# Fitting a nanobody to a VOC domain-containing protein

The target is a VOC domain-containing protein from Hyphomicrobiales, possibly one domain of a longer chain. Its binding site is made largely of loops and neighbouring strands.

Target sequence: MKLRLELFVTDVQASIEFYRRVLNFQVIGQASADYTMLTNGEAAISVNKREALGHDHPLRATDGERLGLGVEIVLNVADIEGFYETIRTRGHPVSELVLQPWGLRDFRIIDPDGYYIRVTSRHRA

Starting nanobody: QLQLVESGGGLVQAGGSMRLSCAASRNIKNYYMGWHRQAPGKQRELVAKIGEDLTFYADSVKGRFTISRDNTKNTVYLQMNSLKVEDTAVYYCAAKEIGGTREYWGQGTQVTVSS

The predicted pose of the binder on its target:
Amino acid sequence: MKLRLELFVTDVQASIEFYRRVLNFQVIGQASADYTMLTNGEAAISVNKREALGHDHPLRATDGERLGLGVEIVLNVADIEGFYETIRTRGHPVSELVLQPWGLRDFRIIDPDGYYIRVTSRHRA
Amino acid sequence: QLQLVESGGGLVQAGGSMRLSCAASRNIKNYYMGWHRQAPGKQRELVAKIGEDLTFYADSVKGRFTISRDNTKNTVYLQMNSLKVEDTAVYYCAAKEIGGTREYWGQGTQVTVSS
Repeated sequence: MKLRLELFVTDVQASIEFYRRVLNFQVIGQASADYTMLTNGEAAISVNKREALGHDHPLRATDGERLGLGVEIVLNVADIEGFYETIRTRGHPVSELVLQPWGLRDFRIIDPDGYYIRVTSRHRA
Repeated sequence: QLQLVESGGGLVQAGGSMRLSCAASRNIKNYYMGWHRQAPGKQRELVAKIGEDLTFYADSVKGRFTISRDNTKNTVYLQMNSLKVEDTAVYYCAAKEIGGTREYWGQGTQVTVSS
């Protein structure tokens, strides 16, 4: 079983640019203004046009609501220090890279729609 | 509509400090706020950006400039320390709504660093 997250977004092109240019994701298959799939290693995220949700759809946020409440997207990377130094040059706000009480280093980033992302180091087996 | 008004620019000697302010006409809590600059004959460049508590700084200003905001005053600040002649530019405040597509720009404020 593999996980794919489908994010409903305001501007599909802006989301594609964020995941490609900030987080090093690659587009899989045909990019489209309505729907695009992206991957980085085993991480799979697709972005779908929020407007396609009907007004009664359970994922339809009301006006003024922040998207993605109650969800944190956790991305596990092999070289957190190298990834952080690369990302911090890319024009998008990030937190500091911090050693957490549980022994991992991580940083935070928020996507164009407010989806909250934590990027973290891996545990050694 | 969101209106942005910059202030605090002027003439300063190299090595000095200056603080720019950007007053917004409404709440900025859900915006990416940023400072850009444009030197004569050059393209506008991003200097610093803040969203929530997350920040970005261009390499040319990192360690010298600090972006911050006060949501109770709807104001964003750029503290500029150890100023250099190459920091001379018109500085613009910009806002982009989180989860939206609109961008808003201020009129700019001139910063001149003399040697």

Numbering runs sequentially along each chain and follows no antibody scheme. The nanobody's CDR1 and CDR2 loops gather around target Pro93 and Ile110, while CDR3 reaches target Thr10 and Pro112. All structures and binding outcomes here are computed, not measured. Each trial mutates the baseline, the best design so far.

## Trial 1

What comes of changing threonine 101 to isoleucine? The variant is about as good a predicted binder, so the baseline stays. In CDR3, Thr101 rests against target Asp11, whereas isoleucine only grazes that residue and Thr10. These polar neighbours seem to offer extra hydrocarbon little.

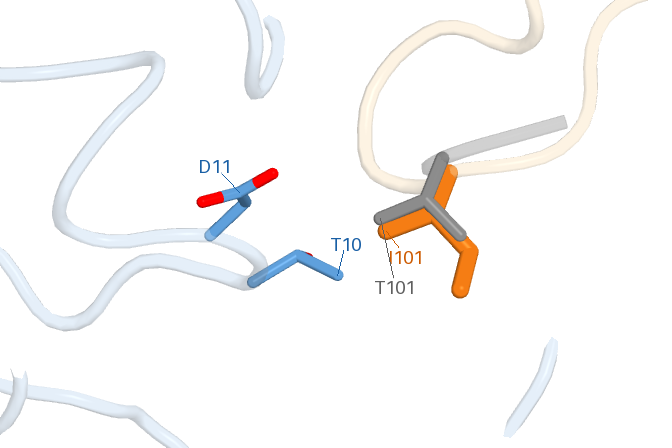
Threonine 101 to isoleucine near target Thr10 and Asp11, with the old side chain gray, the new one orange and target residues blue. Dashes in these pictures mark polar contacts in a single prediction; the description keeps to bonds found in a majority of the models.

## Trial 2

How does phenylalanine 56 to aspartate fare? It gives a far poorer predicted binder and is dropped. The CDR2 ring lies against target Thr89 and Gly91, and with aspartate the nanobody cannot be placed reliably. Trading a broad nonpolar face for a small charged group probably removes important packing.

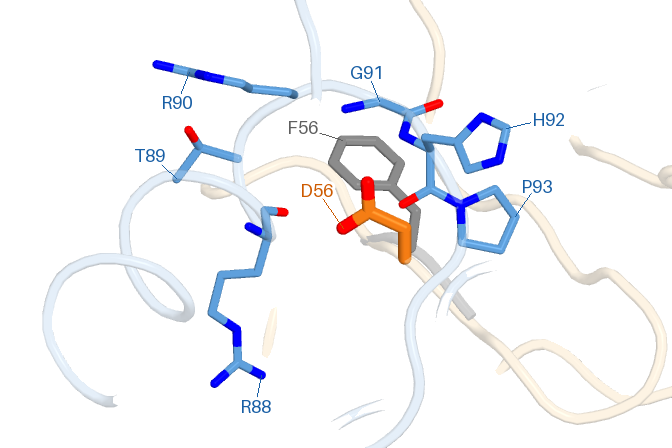
Phenylalanine 56 to aspartate, laid onto the baseline pose beside target Thr89 and Gly91.

## Trial 3

Does isoleucine 50 to methionine make a difference? By the model, binding is about equally likely, and isoleucine stays. Either side chain at this CDR2 position merely brushes target Pro93, which may explain the indifference.

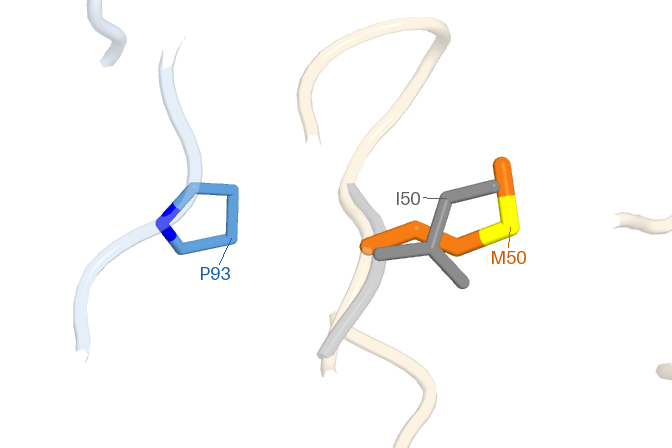
Isoleucine 50 to methionine beside target Pro93.

## Trial 4

What about glycine 99 to asparagine? The nanobody becomes a poorer predicted binder, so glycine remains. The backbone of Gly99 in CDR3 hydrogen-bonds to target Thr10 and the backbone of Pro112, while the variant has no dependable pose. A side chain may crowd this close approach or restrict the loop's shape.

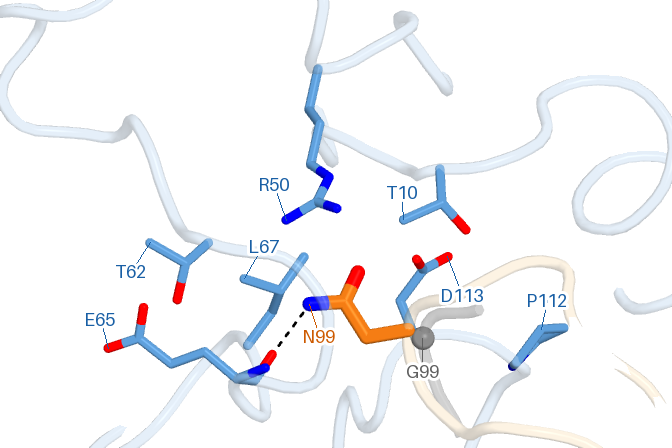
Glycine 99 to asparagine near target Thr10, Pro112 and Asp113.

## Trial 5

What follows from mutating tyrosine 32 to phenylalanine? The result is a far better predicted binder and becomes the baseline. In CDR1, Tyr32 touches target Pro93 and hydrogen-bonds to the backbone of Ile110 and Asp111. Phenylalanine gives up those bonds and settles against target His92 and Pro93, while nanobody Phe56 also reaches His92. Burying a hydroxyl means stripping water from it, and its hydrogen bonds here may not repay that cost.

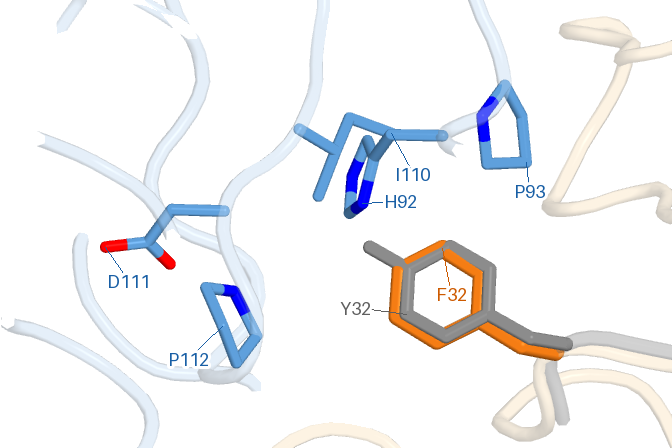
Tyrosine 32 to phenylalanine among target His92, Pro93, Ile110 and Asp111.

## Trial 6

How do lysine 49 to phenylalanine and phenylalanine 56 to lysine work together? The model finds this variant far less likely to bind, and neither mutation is kept. In CDR2, Lys49 hydrogen-bonds to the target's Gly91 backbone and touches Pro93, while Phe56 covers target Thr89, Gly91 and His92. The swap leaves no convincing pose. Where the ring and charge sit apparently matters, though the two effects cannot be separated.

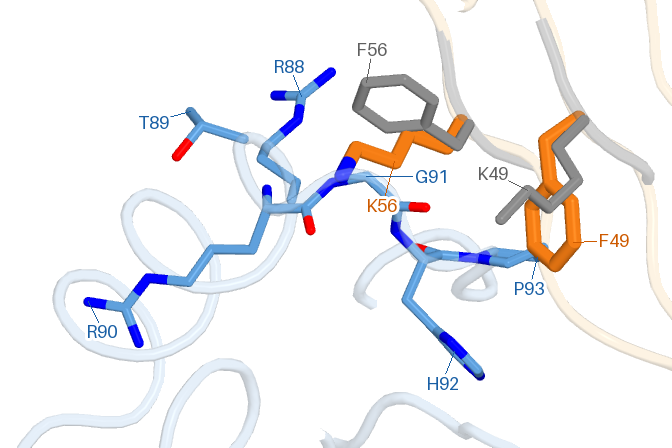
Lysine 49 to phenylalanine and phenylalanine 56 to lysine, overlaid on the baseline pose near target Gly91 and Pro93.

## Trial 7

What does glycine 51 to valine do? It makes a better predicted binder and is carried forward. Glycine at this CDR2 position hardly reaches target Pro93, but valine sits against it, plausibly filling a gap. Elsewhere, nanobody Phe32 gains contact with target Pro112, and Phe56 loses target His92.

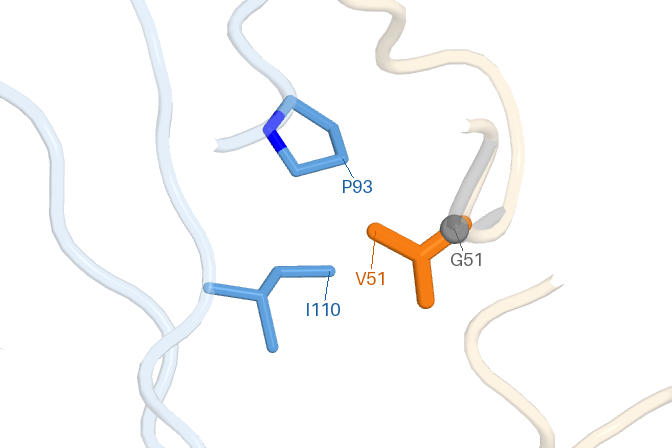
Glycine 51 to valine beside target Pro93 and Ile110.

## Trial 8

What if lysine 49 to leucine accompanies threonine 101 to asparagine? Binding is less likely, by the model, and the baseline stands. Leucine keeps the contact with target Pro93 but cannot make lysine's hydrogen bond to the Gly91 backbone. Nanobody position 101 only skims target Thr10 and Asp11 either way, so the lost bond is the likelier cause, although it is not isolated.

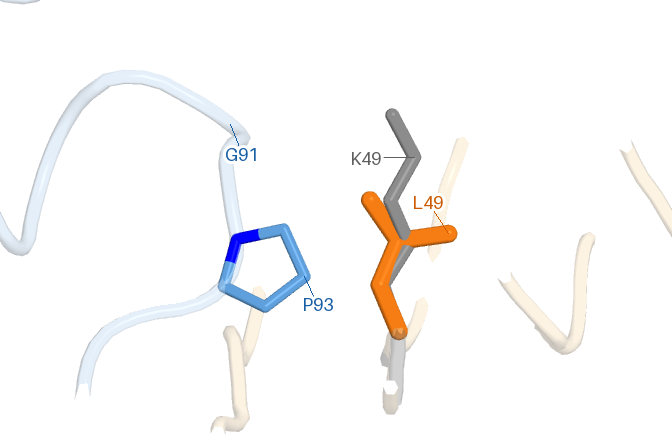
Lysine 49 to leucine beside target Gly91 and Pro93.

## Trial 9

Where does phenylalanine 56 to isoleucine lead? It leads to a poorer predicted binder, which is set aside. The ring meets target Thr89 and Gly91, whereas isoleucine meets Arg88, Gly91, His92 and Pro93. Touching more residues need not mean fitting better, and a flat ring may suit the backbone around a glycine more than a branched chain does.

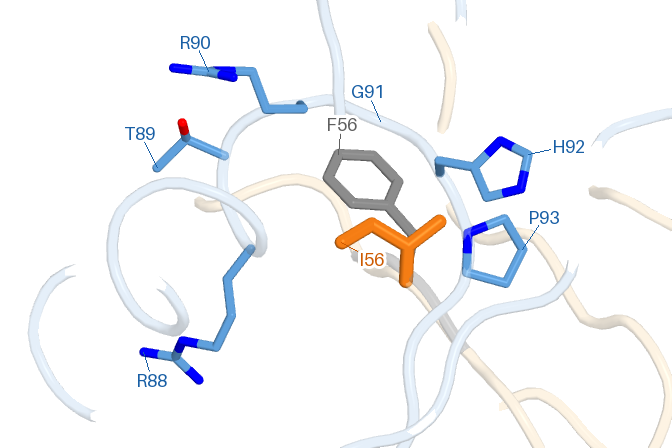
Phenylalanine 56 to isoleucine along target Arg88 to Pro93.

## Trial 10

How does the nanobody respond to valine 51 to leucine with threonine 55 to methionine? It is about as likely to bind, by the model, so neither is adopted. Position 51 shifts its contact from target Pro93 to Ile110, which nanobody Glu52 stops touching. Position 55 in CDR2 keeps its hydrogen bond to target Val94, presumably because that bond joins two backbones.

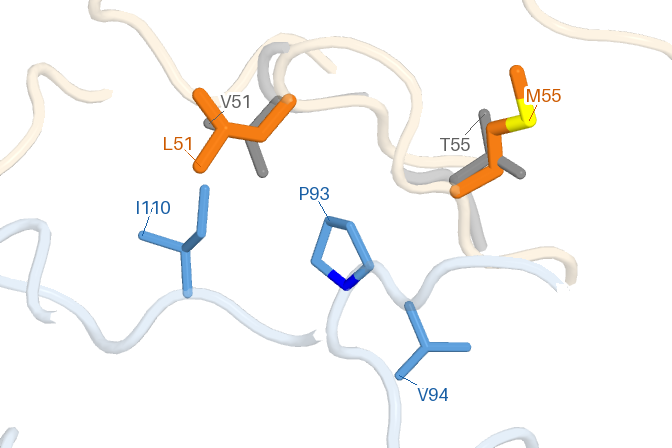
Valine 51 to leucine and threonine 55 to methionine near target Pro93, Val94 and Ile110.

## Trial 11

What happens with phenylalanine 32 to tryptophan plus valine 51 to phenylalanine? The pair yields a poorer predicted binder and is discarded. Phe32 contacts target His92 and Pro112, while tryptophan contacts His92, Pro93 and Ile110. Nanobody position 51 moves from target Pro93 to Ile110, which nanobody Glu52 loses. Despite added contacts elsewhere, two enlarged side chains may be competing for limited room.

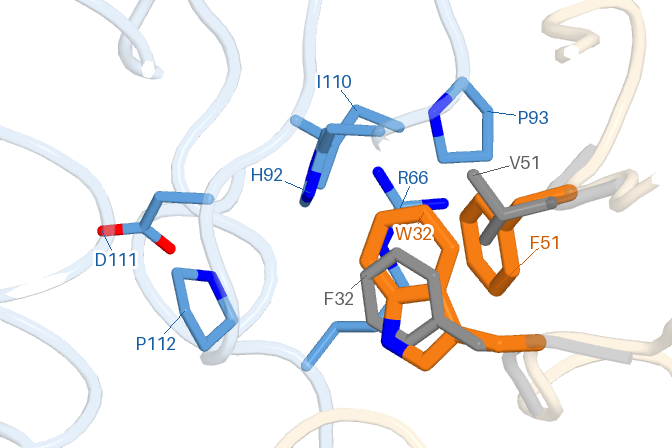
Phenylalanine 32 to tryptophan and valine 51 to phenylalanine around target His92, Pro93 and Ile110.

## Trial 12

And lysine 49 to glutamate with leucine 54 to valine? By the model, this design is far less likely to bind, so the baseline holds. Lys49 engages target Gly91 and Pro93, and Leu54 in CDR2 nestles among target Pro93, Val94, Ser95, Ile109 and Ile110. The variant's placement is uncertain. Glutamate cannot replace lysine as a hydrogen-bond donor and valine has less reach than leucine, so either could contribute.

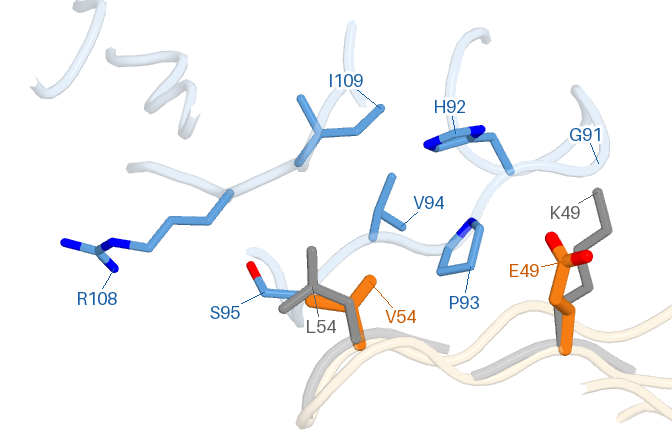
Lysine 49 to glutamate and leucine 54 to valine, laid onto the baseline pose near target Gly91, Pro93 and Val94.

## Trial 13

What results from phenylalanine 32 to tyrosine alongside leucine 54 to serine? A far poorer predicted binder emerges and is not kept. Tyr32 regains its bonds to the target backbone at Ile110 and Asp111 but loses Pro112. Ser54 hydrogen-bonds to the target's Ser95 backbone but no longer reaches Ile109 or Ile110. Reversing trial 5 could explain much of the decline, leaving serine's share unknown.

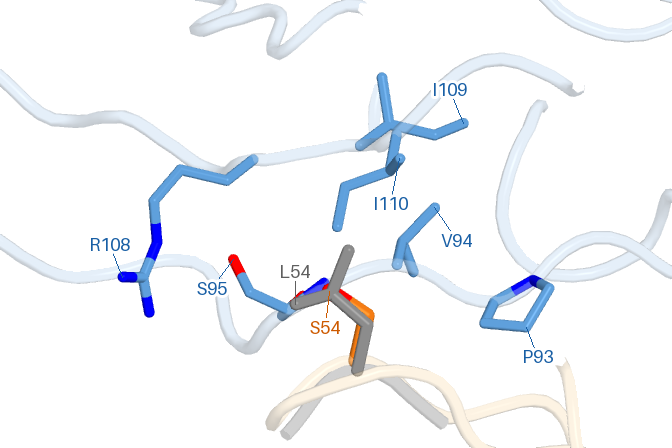
Leucine 54 to serine among target Ser95, Ile109 and Ile110.

## Trial 14

How does glutamate 52 to isoleucine combine with leucine 54 to lysine? The combination is far less likely to bind in the model and goes no further. Glu52 in CDR2 forms a salt bridge with target Arg66 and, like Leu54, leans on target Ile110. No reliable pose appears for the variant. Losing the bridge, putting charge into a largely nonpolar patch, or both may be responsible.

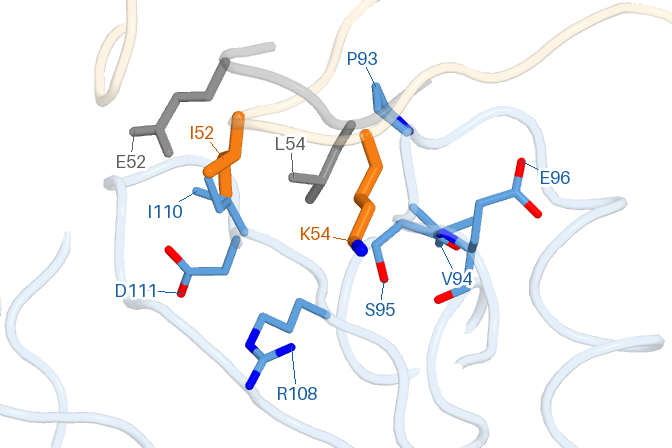
Glutamate 52 to isoleucine and leucine 54 to lysine, overlaid on the baseline pose near target Pro93, Arg108 and Ile110.

## Trial 15

What is the effect of asparagine 30 to tyrosine with leucine 54 to isoleucine? The variant is a poorer predicted binder, leaving the baseline in place. Position 30 in CDR1 trades a faint contact with target Arg66 for one with Gly64. Position 54 exchanges target Ile109 for Arg108, while nanobody Val51 and Phe56 gain target Ile110 and His92, respectively. These contacts do not clearly explain the decline.

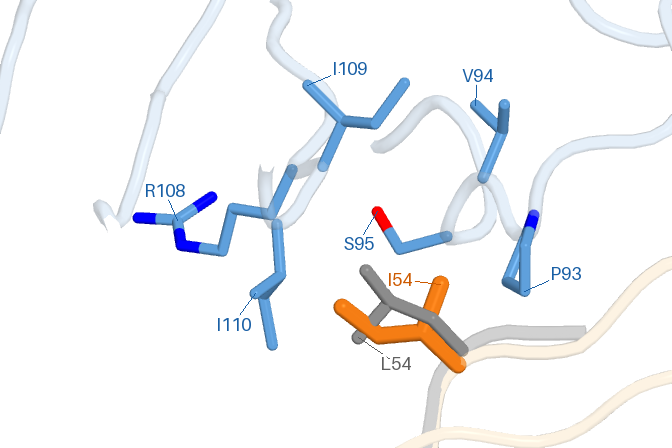
Leucine 54 to isoleucine beside target Arg108, Ile109 and Ile110.

## Trial 16

How does leucine 54 to phenylalanine compare? It gives a comparable predicted binder, and leucine stays. The ring keeps all of leucine's partners and adds target Arg108 and Tyr116. The patch seems to accept a larger hydrophobic group without rewarding it.

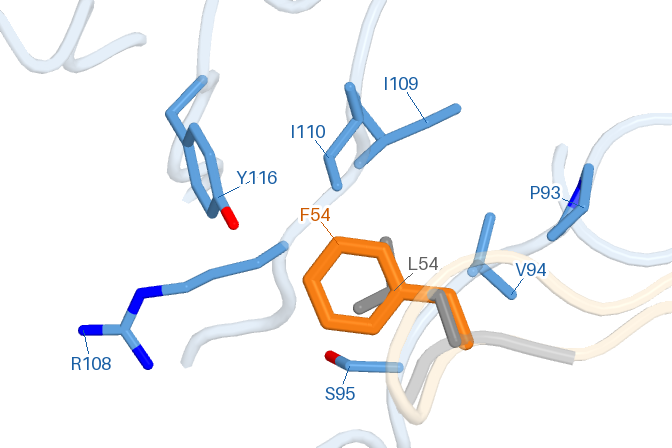
Leucine 54 to phenylalanine among target Pro93, Arg108, Ile110 and Tyr116.

## Trial 17

What do isoleucine 98 to leucine and threonine 101 to arginine bring? Together they make a better predicted binder, the new baseline. In CDR3, position 98 moves from target Asp113 to Arg66 and Gly114. Where threonine scarcely meets the target, Arg101 lies against Thr10, hydrogen-bonds to its backbone and forms a salt bridge with target Glu51. Nanobody Val51 also gains target Ile110. Arginine's reach and charge offer a plausible explanation, but neither mutation is tested alone.

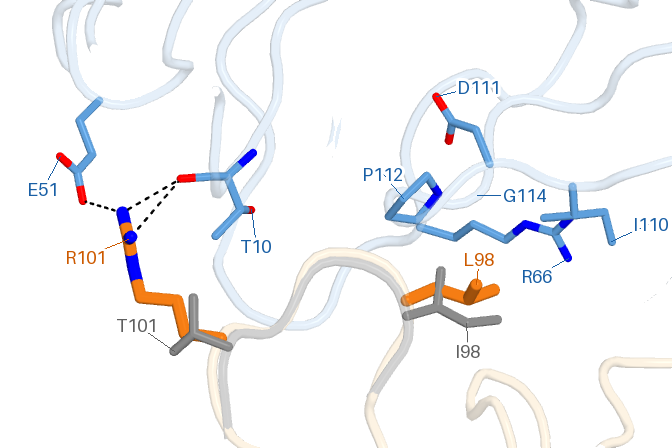
Isoleucine 98 to leucine and threonine 101 to arginine near target Thr10, Glu51, Arg66 and Gly114.

## Trial 18

Does phenylalanine 56 to tyrosine change anything? The model rates binding about equally likely, so phenylalanine remains. Tyrosine preserves the contacts with target Thr89 and Gly91 and adds His92, suggesting that the shared ring is what matters.

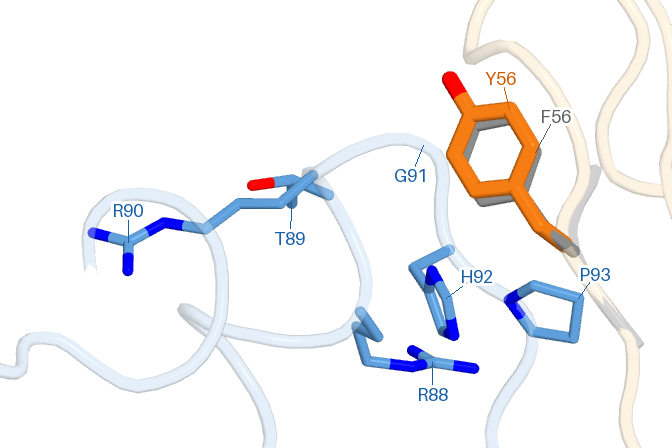
Phenylalanine 56 to tyrosine beside target Thr89, Gly91 and His92.

## The resulting design

The best design comes from trial 17 and is a far better predicted binder than the start, with a confidently modelled interface. It carries tyrosine 32 to phenylalanine, glycine 51 to valine, isoleucine 98 to leucine and threonine 101 to arginine.

Final nanobody: QLQLVESGGGLVQAGGSMRLSCAASRNIKNYFMGWHRQAPGKQRELVAKIVEDLTFYADSVKGRFTISRDNTKNTVYLQMNSLKVEDTAVYYCAAKELGGRREYWGQGTQVTVSS

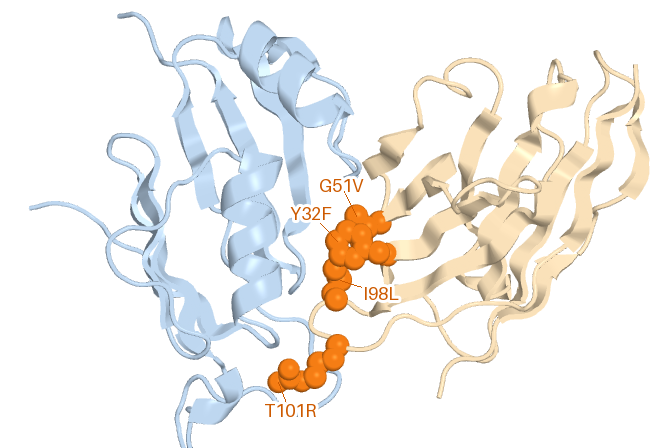
The final complex, with the target pale blue, the nanobody pale orange and side chains that differ from the start as orange spheres.

## What this target wants

The predictions favor a nonpolar cluster around target Pro93 and Ile110, built from nanobody Phe32, a modest side chain such as valine at 51, and leucine or phenylalanine at 54. Beside it, they favor an aromatic ring at nanobody position 56, over target Thr89 and Gly91.

Around this core, the preferred nanobody keeps Gly99 and the backbone hydrogen bonds at 55 and 99. Evidence from paired mutations also supports Lys49 beside target Pro93, Glu52 opposite target Arg66, and Leu98 together with an Arg101 that reaches target Glu51.

In the nanobody, the predictions discourage tyrosine at 32, aspartate or isoleucine at 56, asparagine at 99, and enlarging 32 and 51 together. Small or charged residues at 54 are also suspect, though they appear only alongside other mutations. Extra contacts or hydrogen bonds do not by themselves make a better predicted binder.